# Substitutions in a minibinder against an SRPBCC family protein

The target is an SRPBCC family protein from Hyalangium.

Target sequence: MGQSHIRFRATLKAPIEVVFERLTDHEDMRNWPGVTGCRLVREGTPRNGVGAVRVVSHPFISVMEEVNLYEPPRRIGYSIIKGMPIRHQGIVTLVERGEQVDLDWEVKISSRVPLLAQAIGRFIQRGLGHVFATYFVPKVEETARARLRPPAQGAVR

Starting minibinder sequence: DPEILFEEIKLDKDGNEVLIQDLREEDEEWGTIYIHLKQEITPSGDLILKGIIVKIKDNVWPFFFD

The two are predicted to dock like this:
């Protein structure tokens, strides 16, 4: 049984609730670099929580993922449930540290197929690094800044 | 252990040795799994994964690395 264990970390200058909201906005993944589509094909309880199933599309590959751990605003867990000969669990944990949030994304993969867990792990590690640097961190921090700006005098709330 | 259906060593455009393998594995859950592996053989004899394609029935999962 081949195995891969990925750990990706990032720091975001945003409130934990904003980070978690953006992280668990499943269909926003369609805007992630390298992702060509994302649809929520089953709602959880709550809608984005445990039992939610999303189909995440990439060039030549689509992945079906189910949320199986949901502890707002601190943790979400998910697994790939369709198509690939693997066992997979991803867990994202958020911790507030002063004005920042530390994000820890852990992924464990196993497979009977030689080198497949390593290949998927390498793909995920490279993908997360790119997505976070070029899209997710900037987007979340801009969202947080926008919510902290005072509304213009006389603006509708 | 997977069965080796085909195996060769080729040189790439930069002169690196590349091991190419076609494998087949029978699995109780997934049935017949076809695997195409591409690995670079370094001068020190280490293997670097360059690509893997997994096929089960009509499903194909390709992964390639530079």
């Amino acid at each position: 049984m081949g195995q891969s264990h990925i750990r990706f970390r990032a720091t975001l200058k945003a409130p934990i609730e904003v980070v978690f909201e953006r992280l668990t906005d499943h269909e926003d993944m369609r805007n992630w670099p390298g992702v060509t589509g994302c649809r929520l094909v089953r709602e959880g309880t709550p809608r984005n929580g445990v039992g939610a199933v999303r189909v995440v599309s990439h060039p030549f590959i689509s992945v079906m993922e189910e949320v199986n751990l949901y502890e707002p605003p601190r943790r979400i867990g998910y697994s790939i449930i369709k198509g690939m000969p693997i066992r997979h669990q991803g867990i994202v944990t958020l911790v507030e540290r002063g004005e920042q949030v530390d994000l820890d994304w852990e992924v464990k993969i196993s497979s009977r197929v030689p080198l497949l867990a390593q290949a998927i792990g390498r793909f995920i590690q490279r993908g997360l690094g790119h997505v976070f640097a070029t899209y997710f961190v900037p987007k979340v921090e801009e969202t947080a800044r926008a919510r902290l700006r005072p509304p213009a005098q006389g603006a509708v709330r | 252990d997977p069965e080796i259906l085909f195996e060769e060593i080729k040189l790439d455009k930069d002169g690196n040795e590349v091991l190419i393998q076609d494998l087949r594995e029978e699995d109780e859950e997934w049935g017949t799994i076809y695997i195409h592996l591409k690995q670079e053989i370094t001068p020190s004899g280490d293997l670097i994964l360059k690509g893997i394609i997994v096929k089960i029935k009509d499903n194909v999962w390709p992964f390639f690395f530079d």

All structures and binding effects described here are computed, and none has been tested experimentally.

## Step 1: Gln39→Tyr

Following Gln39→Tyr, the binder is predicted to bind much more weakly than the starting design, our first reference. Gln39, in the binder's third strand, only grazes target Leu115. With tyrosine the complex cannot be modeled reliably, so the cause is unclear, though the ring may be too bulky here.

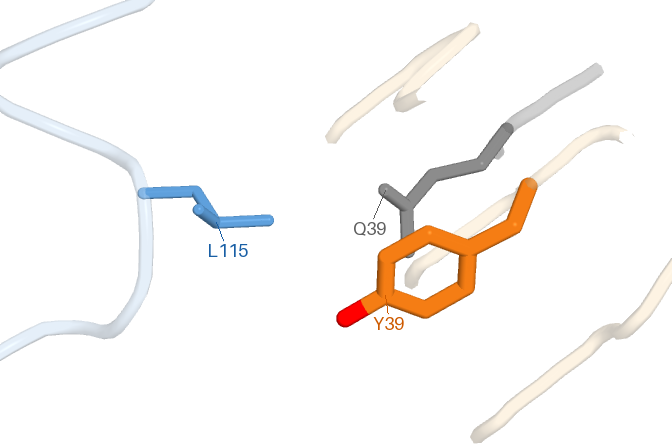
Gln39→Tyr beside target Leu115, with the old side chain gray, the new one orange and target residues blue. Throughout, dashed lines are the polar contacts of just the one model drawn; the text counts only contacts that most of the models share.

## Step 2: Leu49→Ile

The Leu49→Ile variant is a much weaker predicted binder than the reference. From the fourth strand, Leu49 rests against target Leu115 and Ala119 while its backbone hydrogen-bonds to target Arg122. The variant has no dependable pose. Isoleucine is similarly hydrophobic but branches closer to the backbone, which suggests that shape matters here.

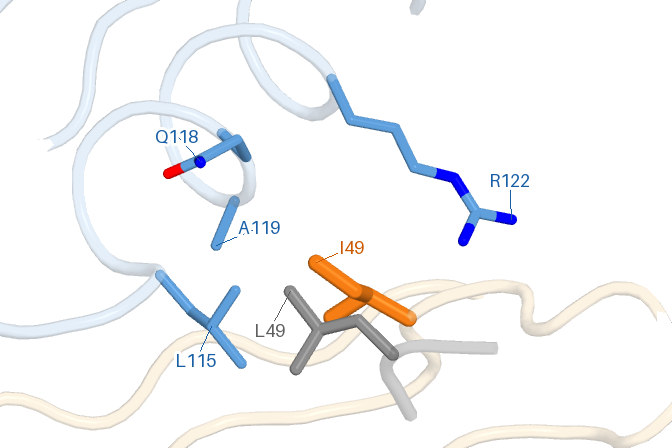
Leu49→Ile with target Leu115, Ala119 and Arg122.

## Step 3: Phe63→Tyr

In the Phe63→Tyr variant, modeled binding is weaker than in the reference. Phe63, in the fifth strand, lies against a hydrophobic helical face formed by target Leu116, Ala119, Ile120 and Phe123. The variant's placement is uncertain, but an added hydroxyl would plausibly be hard to accommodate among such nonpolar neighbors.

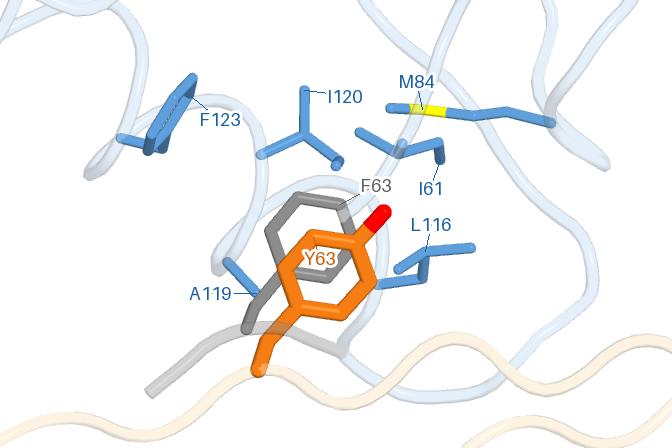
Phe63→Tyr with target Leu116, Ala119, Ile120 and Phe123.

## Step 4: Trp30→Tyr

With Trp30→Tyr, the binder is expected to bind much more strongly. Trp30 sits in a binder loop, covering target loop residues Gly83, Met84 and Pro85. Tyrosine stays against Met84 and Pro85 and adds a hydrogen bond to the Met84 backbone.

Elsewhere, binder Ile33 and Val54 now reach target Pro85, and binder Phe63 reaches target Met84. The smaller ring may let the surfaces settle closer together. This variant becomes the reference.

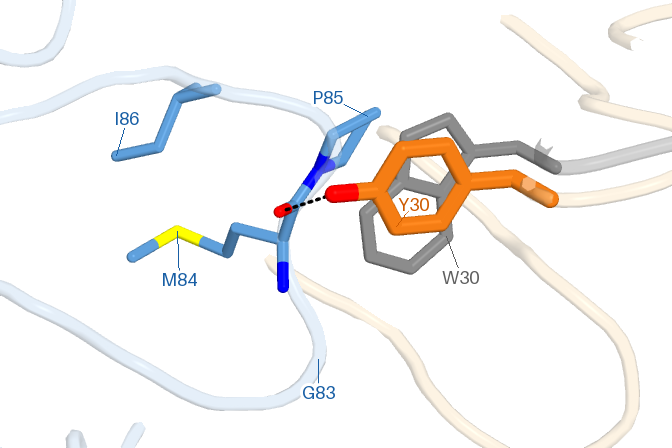
Trp30→Tyr with target Gly83, Met84 and Pro85.

## Step 5: Glu25→Met

The Glu25→Met variant is a stronger predicted binder than the reference. Glu25, in the second strand, only skims target Arg112, Val113 and Pro114, whereas methionine settles against Arg112 and Val113. A flexible nonpolar chain probably suits the valine and the aliphatic stem of the arginine. Although binder Phe63 loses touch with target Met84, the substitution is kept, and the reference now carries Met25 and Tyr30.

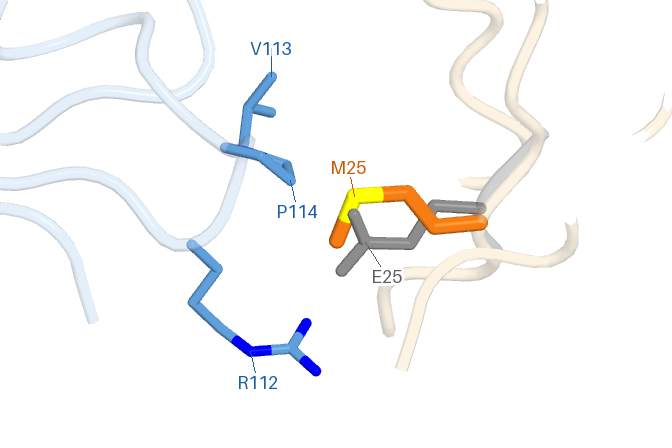
Glu25→Met with target Arg112, Val113 and Pro114.

## Step 6: Ile52→Tyr

In the Ile52→Tyr variant, computed binding is weaker than in the reference. Ile52, in the fourth strand, touches target Leu116. Tyrosine spreads across target Pro114, Leu115, Leu116 and Ala119 and hydrogen-bonds to the backbone of Pro114 and Leu116, while binder Phe65 picks up target Arg126.

Other contacts give way, however: binder Met25 leaves target Arg112, binder Ile33 leaves target Pro85, and binder Leu49 leaves target Leu115. The ring seems to make its contacts at its neighbors' expense.

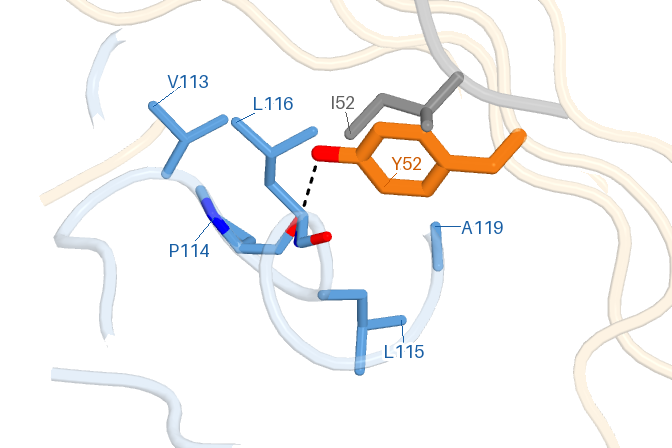
Ile52→Tyr with target Pro114, Leu115, Leu116 and Ala119.

## Step 7: Leu37→Lys

Following Leu37→Lys, predicted binding falls sharply. Leu37, in the third strand, leans on target Leu115, which lysine hardly reaches. Binder Ile52 also shifts from target Leu116 to Leu115. The likely cost is trading a leucine pairing for a charge beside a hydrophobic patch.

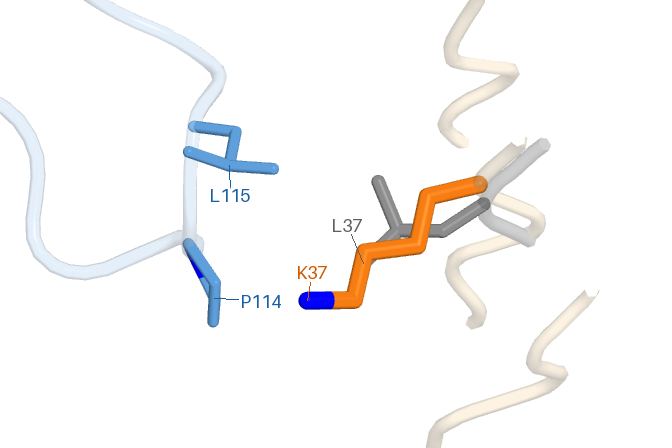
Leu37→Lys with target Pro114 and Leu115.

## Step 8: Ile56→Val

The Ile56→Val variant is about level with the reference in predicted binding. Either side chain reaches target Pro85 from the fourth strand, so isoleucine's extra carbon appears dispensable. Binder Tyr30 gains target Gly83 and binder Trp61 gains target Pro85, without evident benefit. The reference keeps Ile56.

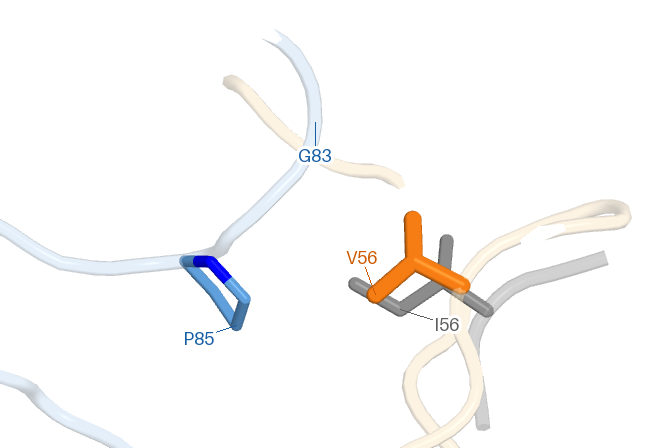
Ile56→Val with target Gly83 and Pro85.

## Step 9: Tyr30→Ala

In the Tyr30→Ala variant, the modeled association is weaker than in the reference. Alanine makes no lasting contact, giving up both the hydrogen bond and the ring's cover of target Met84 and Pro85. New contacts from binder Pro62 to target Phe60 and from binder Phe63 to target Met84 apparently cannot compensate.

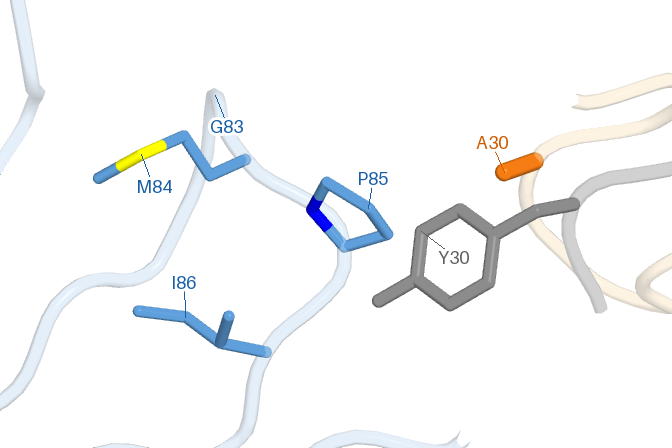
Tyr30→Ala with target Met84 and Pro85.

## Step 10: Phe63→Ser

After Phe63→Ser, the binder is expected to bind far more weakly. In the reference, Phe63 touches target Ile61 as well as the helical face, and serine holds on to none of this. The surroundings rearrange: binder Phe64 meets target Ala119 and Phe123, binder Trp61 meets target Pro85, and binder Phe65 loses target Ala119 and Arg122. The Phe63 ring looks like an anchor for this strand.

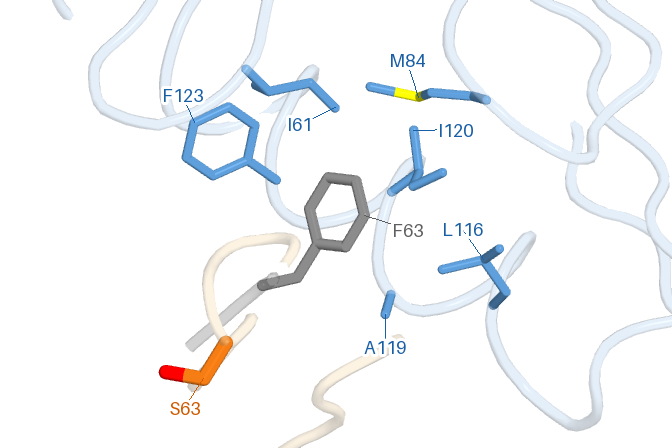
Phe63→Ser with target Ile61, Leu116, Ala119, Ile120 and Phe123.

## Step 11: Tyr30→Val

The Tyr30→Val variant is a weaker predicted binder than the reference. Like alanine, valine keeps no stable contact with the target. It is hydrophobic, but probably too short to reach target Met84 and Pro85 from this loop.

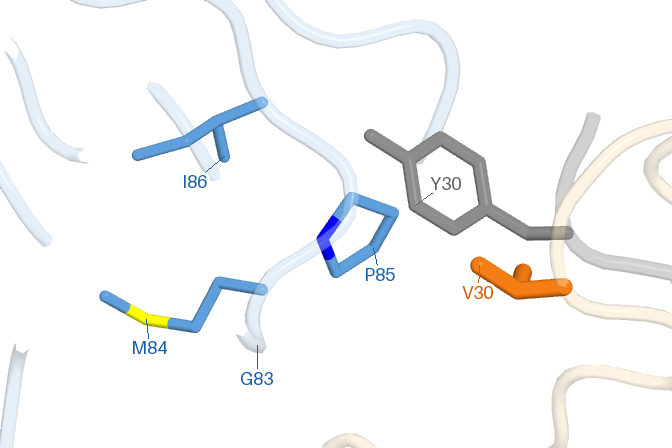
Tyr30→Val with target Met84 and Pro85.

## Step 12: Tyr30→His

In the Tyr30→His variant, computed binding is about as strong as in the reference. Histidine stays against target Pro85 but neither covers target Met84 nor hydrogen-bonds to its backbone. That bond therefore seems less important than having a single aromatic ring against the proline. Tyr30 stays in the reference.

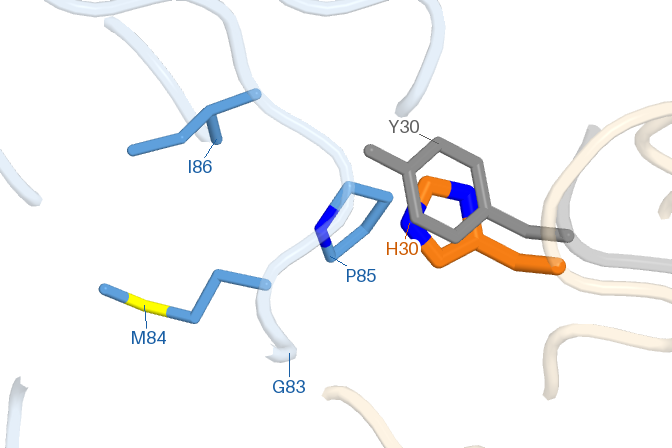
Tyr30→His with target Met84 and Pro85.

## Step 13: Phe65→Leu

Following Phe65→Leu, the binder is predicted to bind about as well as before. Phe65, in the fifth strand, lies against target Ala119 and Arg122. Leucine preserves those contacts and hydrogen-bonds through its backbone to target Arg126, while binder Phe63 regains target Met84. Aromaticity appears unnecessary here, though the reference retains Phe65.

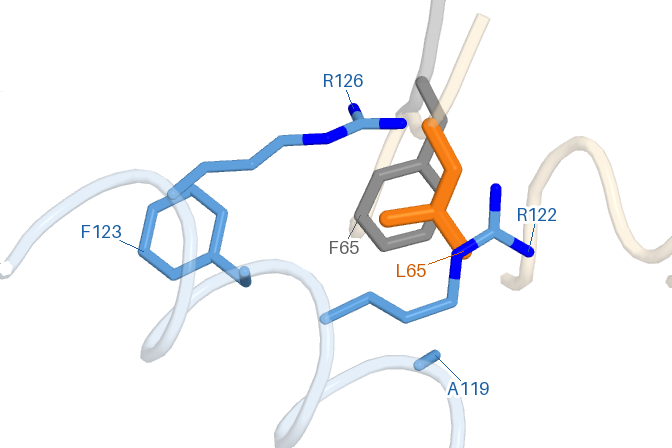
Phe65→Leu with target Ala119, Arg122 and Arg126.

## Step 14: Leu49→Tyr

The Leu49→Tyr variant is a far weaker binder than the reference in the model. Tyrosine still touches target Leu115 and Ala119, but it now lies against target Arg122 without the backbone hydrogen bond to it. Binder Phe65 gains target Arg126. The larger ring may displace the strand, although the contacts hardly explain so large a drop.

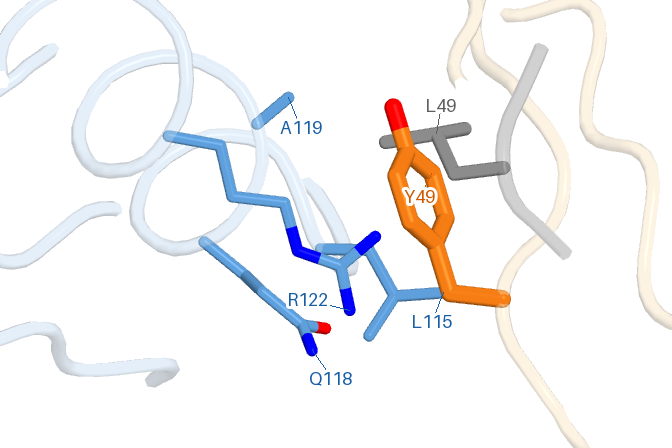
Leu49→Tyr with target Leu115, Ala119 and Arg122.

## Step 15: Tyr30→Met

In the Tyr30→Met variant, predicted binding is weaker than in the reference. Methionine reaches target Gly83 but leaves target Met84 and Pro85, and the hydrogen bond goes too. A long, flexible chain seems a poor stand-in for a flat ring over the proline.

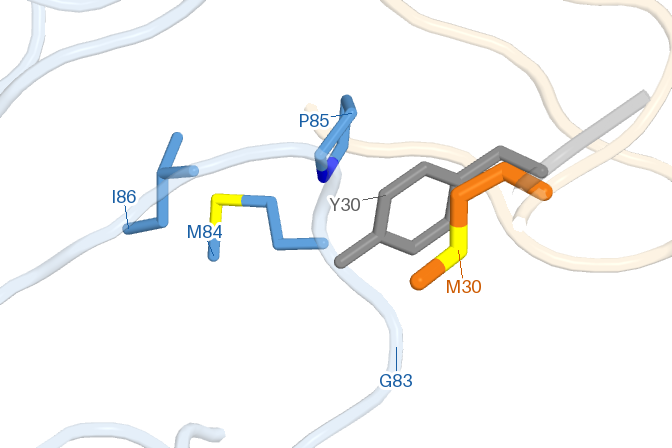
Tyr30→Met with target Gly83, Met84 and Pro85.

## Step 16: Phe63→Met

With Phe63→Met, the binder is expected to bind more weakly. Methionine retains target Ala119 and Ile120 but lets go of target Ile61, Leu116 and Phe123. The predicted loss is milder than with serine, consistent with partial filling of a site that favors a broad, wholly nonpolar ring.

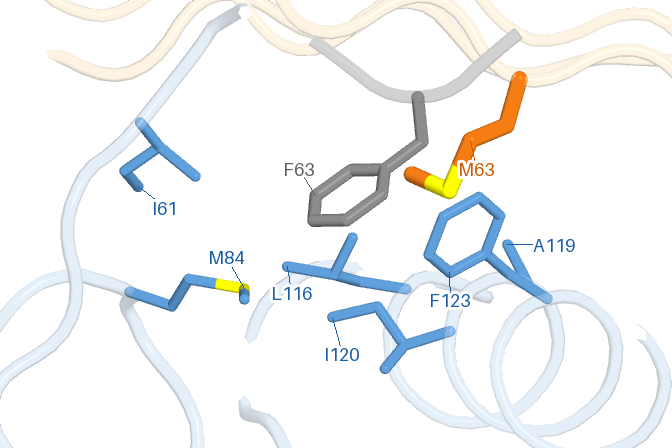
Phe63→Met with target Ile61, Leu116, Ala119, Ile120 and Phe123.

## Step 17: Leu49→Gln

The Leu49→Gln variant is a weaker predicted binder than the reference. Glutamine keeps the backbone hydrogen bond to target Arg122 and adds a bond to the backbone of target Leu115, but forfeits the nonpolar contact with target Leu115 and Ala119. Binder Trp61 also loses target Gly83. Glutamine costs less than isoleucine or tyrosine, perhaps because, like leucine, it has neither an early branch nor a bulky ring.

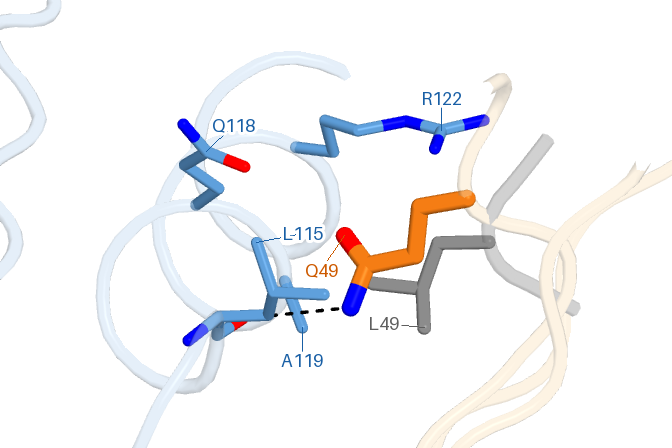
Leu49→Gln with target Leu115, Ala119 and Arg122.

## Step 18: Ile33→Arg

In the Ile33→Arg variant, modeled binding is much weaker than in the reference. Ile33, in the third strand, bridges target Pro85 and Val113. No trustworthy pose emerges with arginine, so we can only infer that a long, charged side chain fits badly between these nonpolar residues, close to target Arg112.

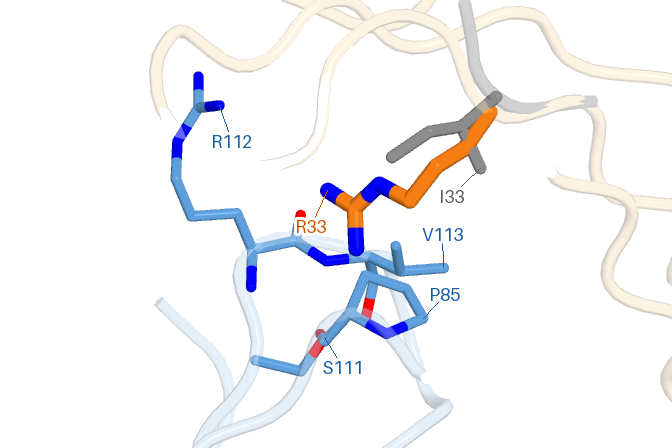
Ile33→Arg, overlaid on the reference pose, with target Pro85, Arg112 and Val113.

## Step 19: Phe65→Ser

Following Phe65→Ser, the binder is predicted to bind more weakly. As with leucine, the backbone hydrogen-bonds to target Arg126 and binder Phe63 regains target Met84. Serine, however, no longer covers target Ala119 and Arg122, which points to nonpolar bulk as the useful feature here.

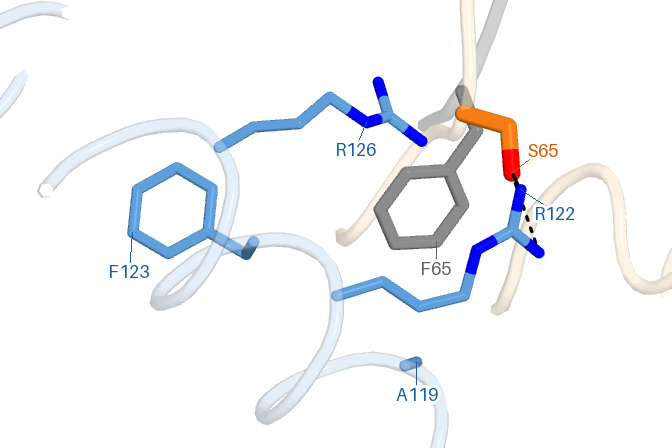
Phe65→Ser with target Ala119, Arg122 and Arg126.

## The design with Glu25→Met and Trp30→Tyr

The best design is the reference established in step 5, carrying Glu25→Met and Trp30→Tyr. It is predicted to bind much more strongly than the starting design, and its interface is modeled with confidence.

Final sequence: DPEILFEEIKLDKDGNEVLIQDLRMEDEEYGTIYIHLKQEITPSGDLILKGIIVKIKDNVWPFFFD

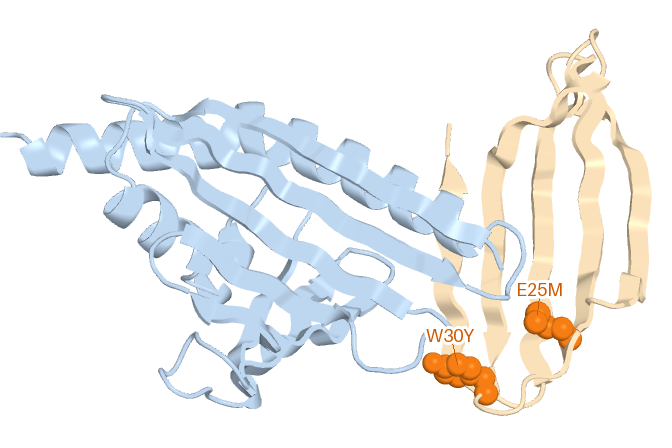
The final complex, with the target pale blue, the binder pale orange and the side chains of Met25 and Tyr30 as orange spheres.

## What this target wants from a binder

The predictions favor a largely hydrophobic surface fitted to the target's helix and neighboring loops. Against the helix, they favor phenylalanine at binder position 63, leucine at 49 with its backbone bond to target Arg122, isoleucine over tyrosine at 52, and phenylalanine or leucine at 65.

Over target Pro85, they favor a single aromatic ring, tyrosine or histidine, at binder position 30, with isoleucine or valine at 56. Along the target loop from Arg112 to Leu115, they favor methionine at binder position 25, isoleucine at 33 and leucine at 37. Binder Pro2, Ile35, Val54 and Trp61 also make contact, and binder Asp27 forms a salt bridge with target Arg112, but these positions are never varied.

The models argue against positive charge at binder positions 33 and 37, tyrosine at 39, 49, 52 or 63, isoleucine or glutamine at 49, methionine at 63, and serine at 63 or 65. At 30, they disfavor both tryptophan and the nonaromatic residues tried. In these predictions, an extra hydrogen bond does not make up for lost hydrophobic fit.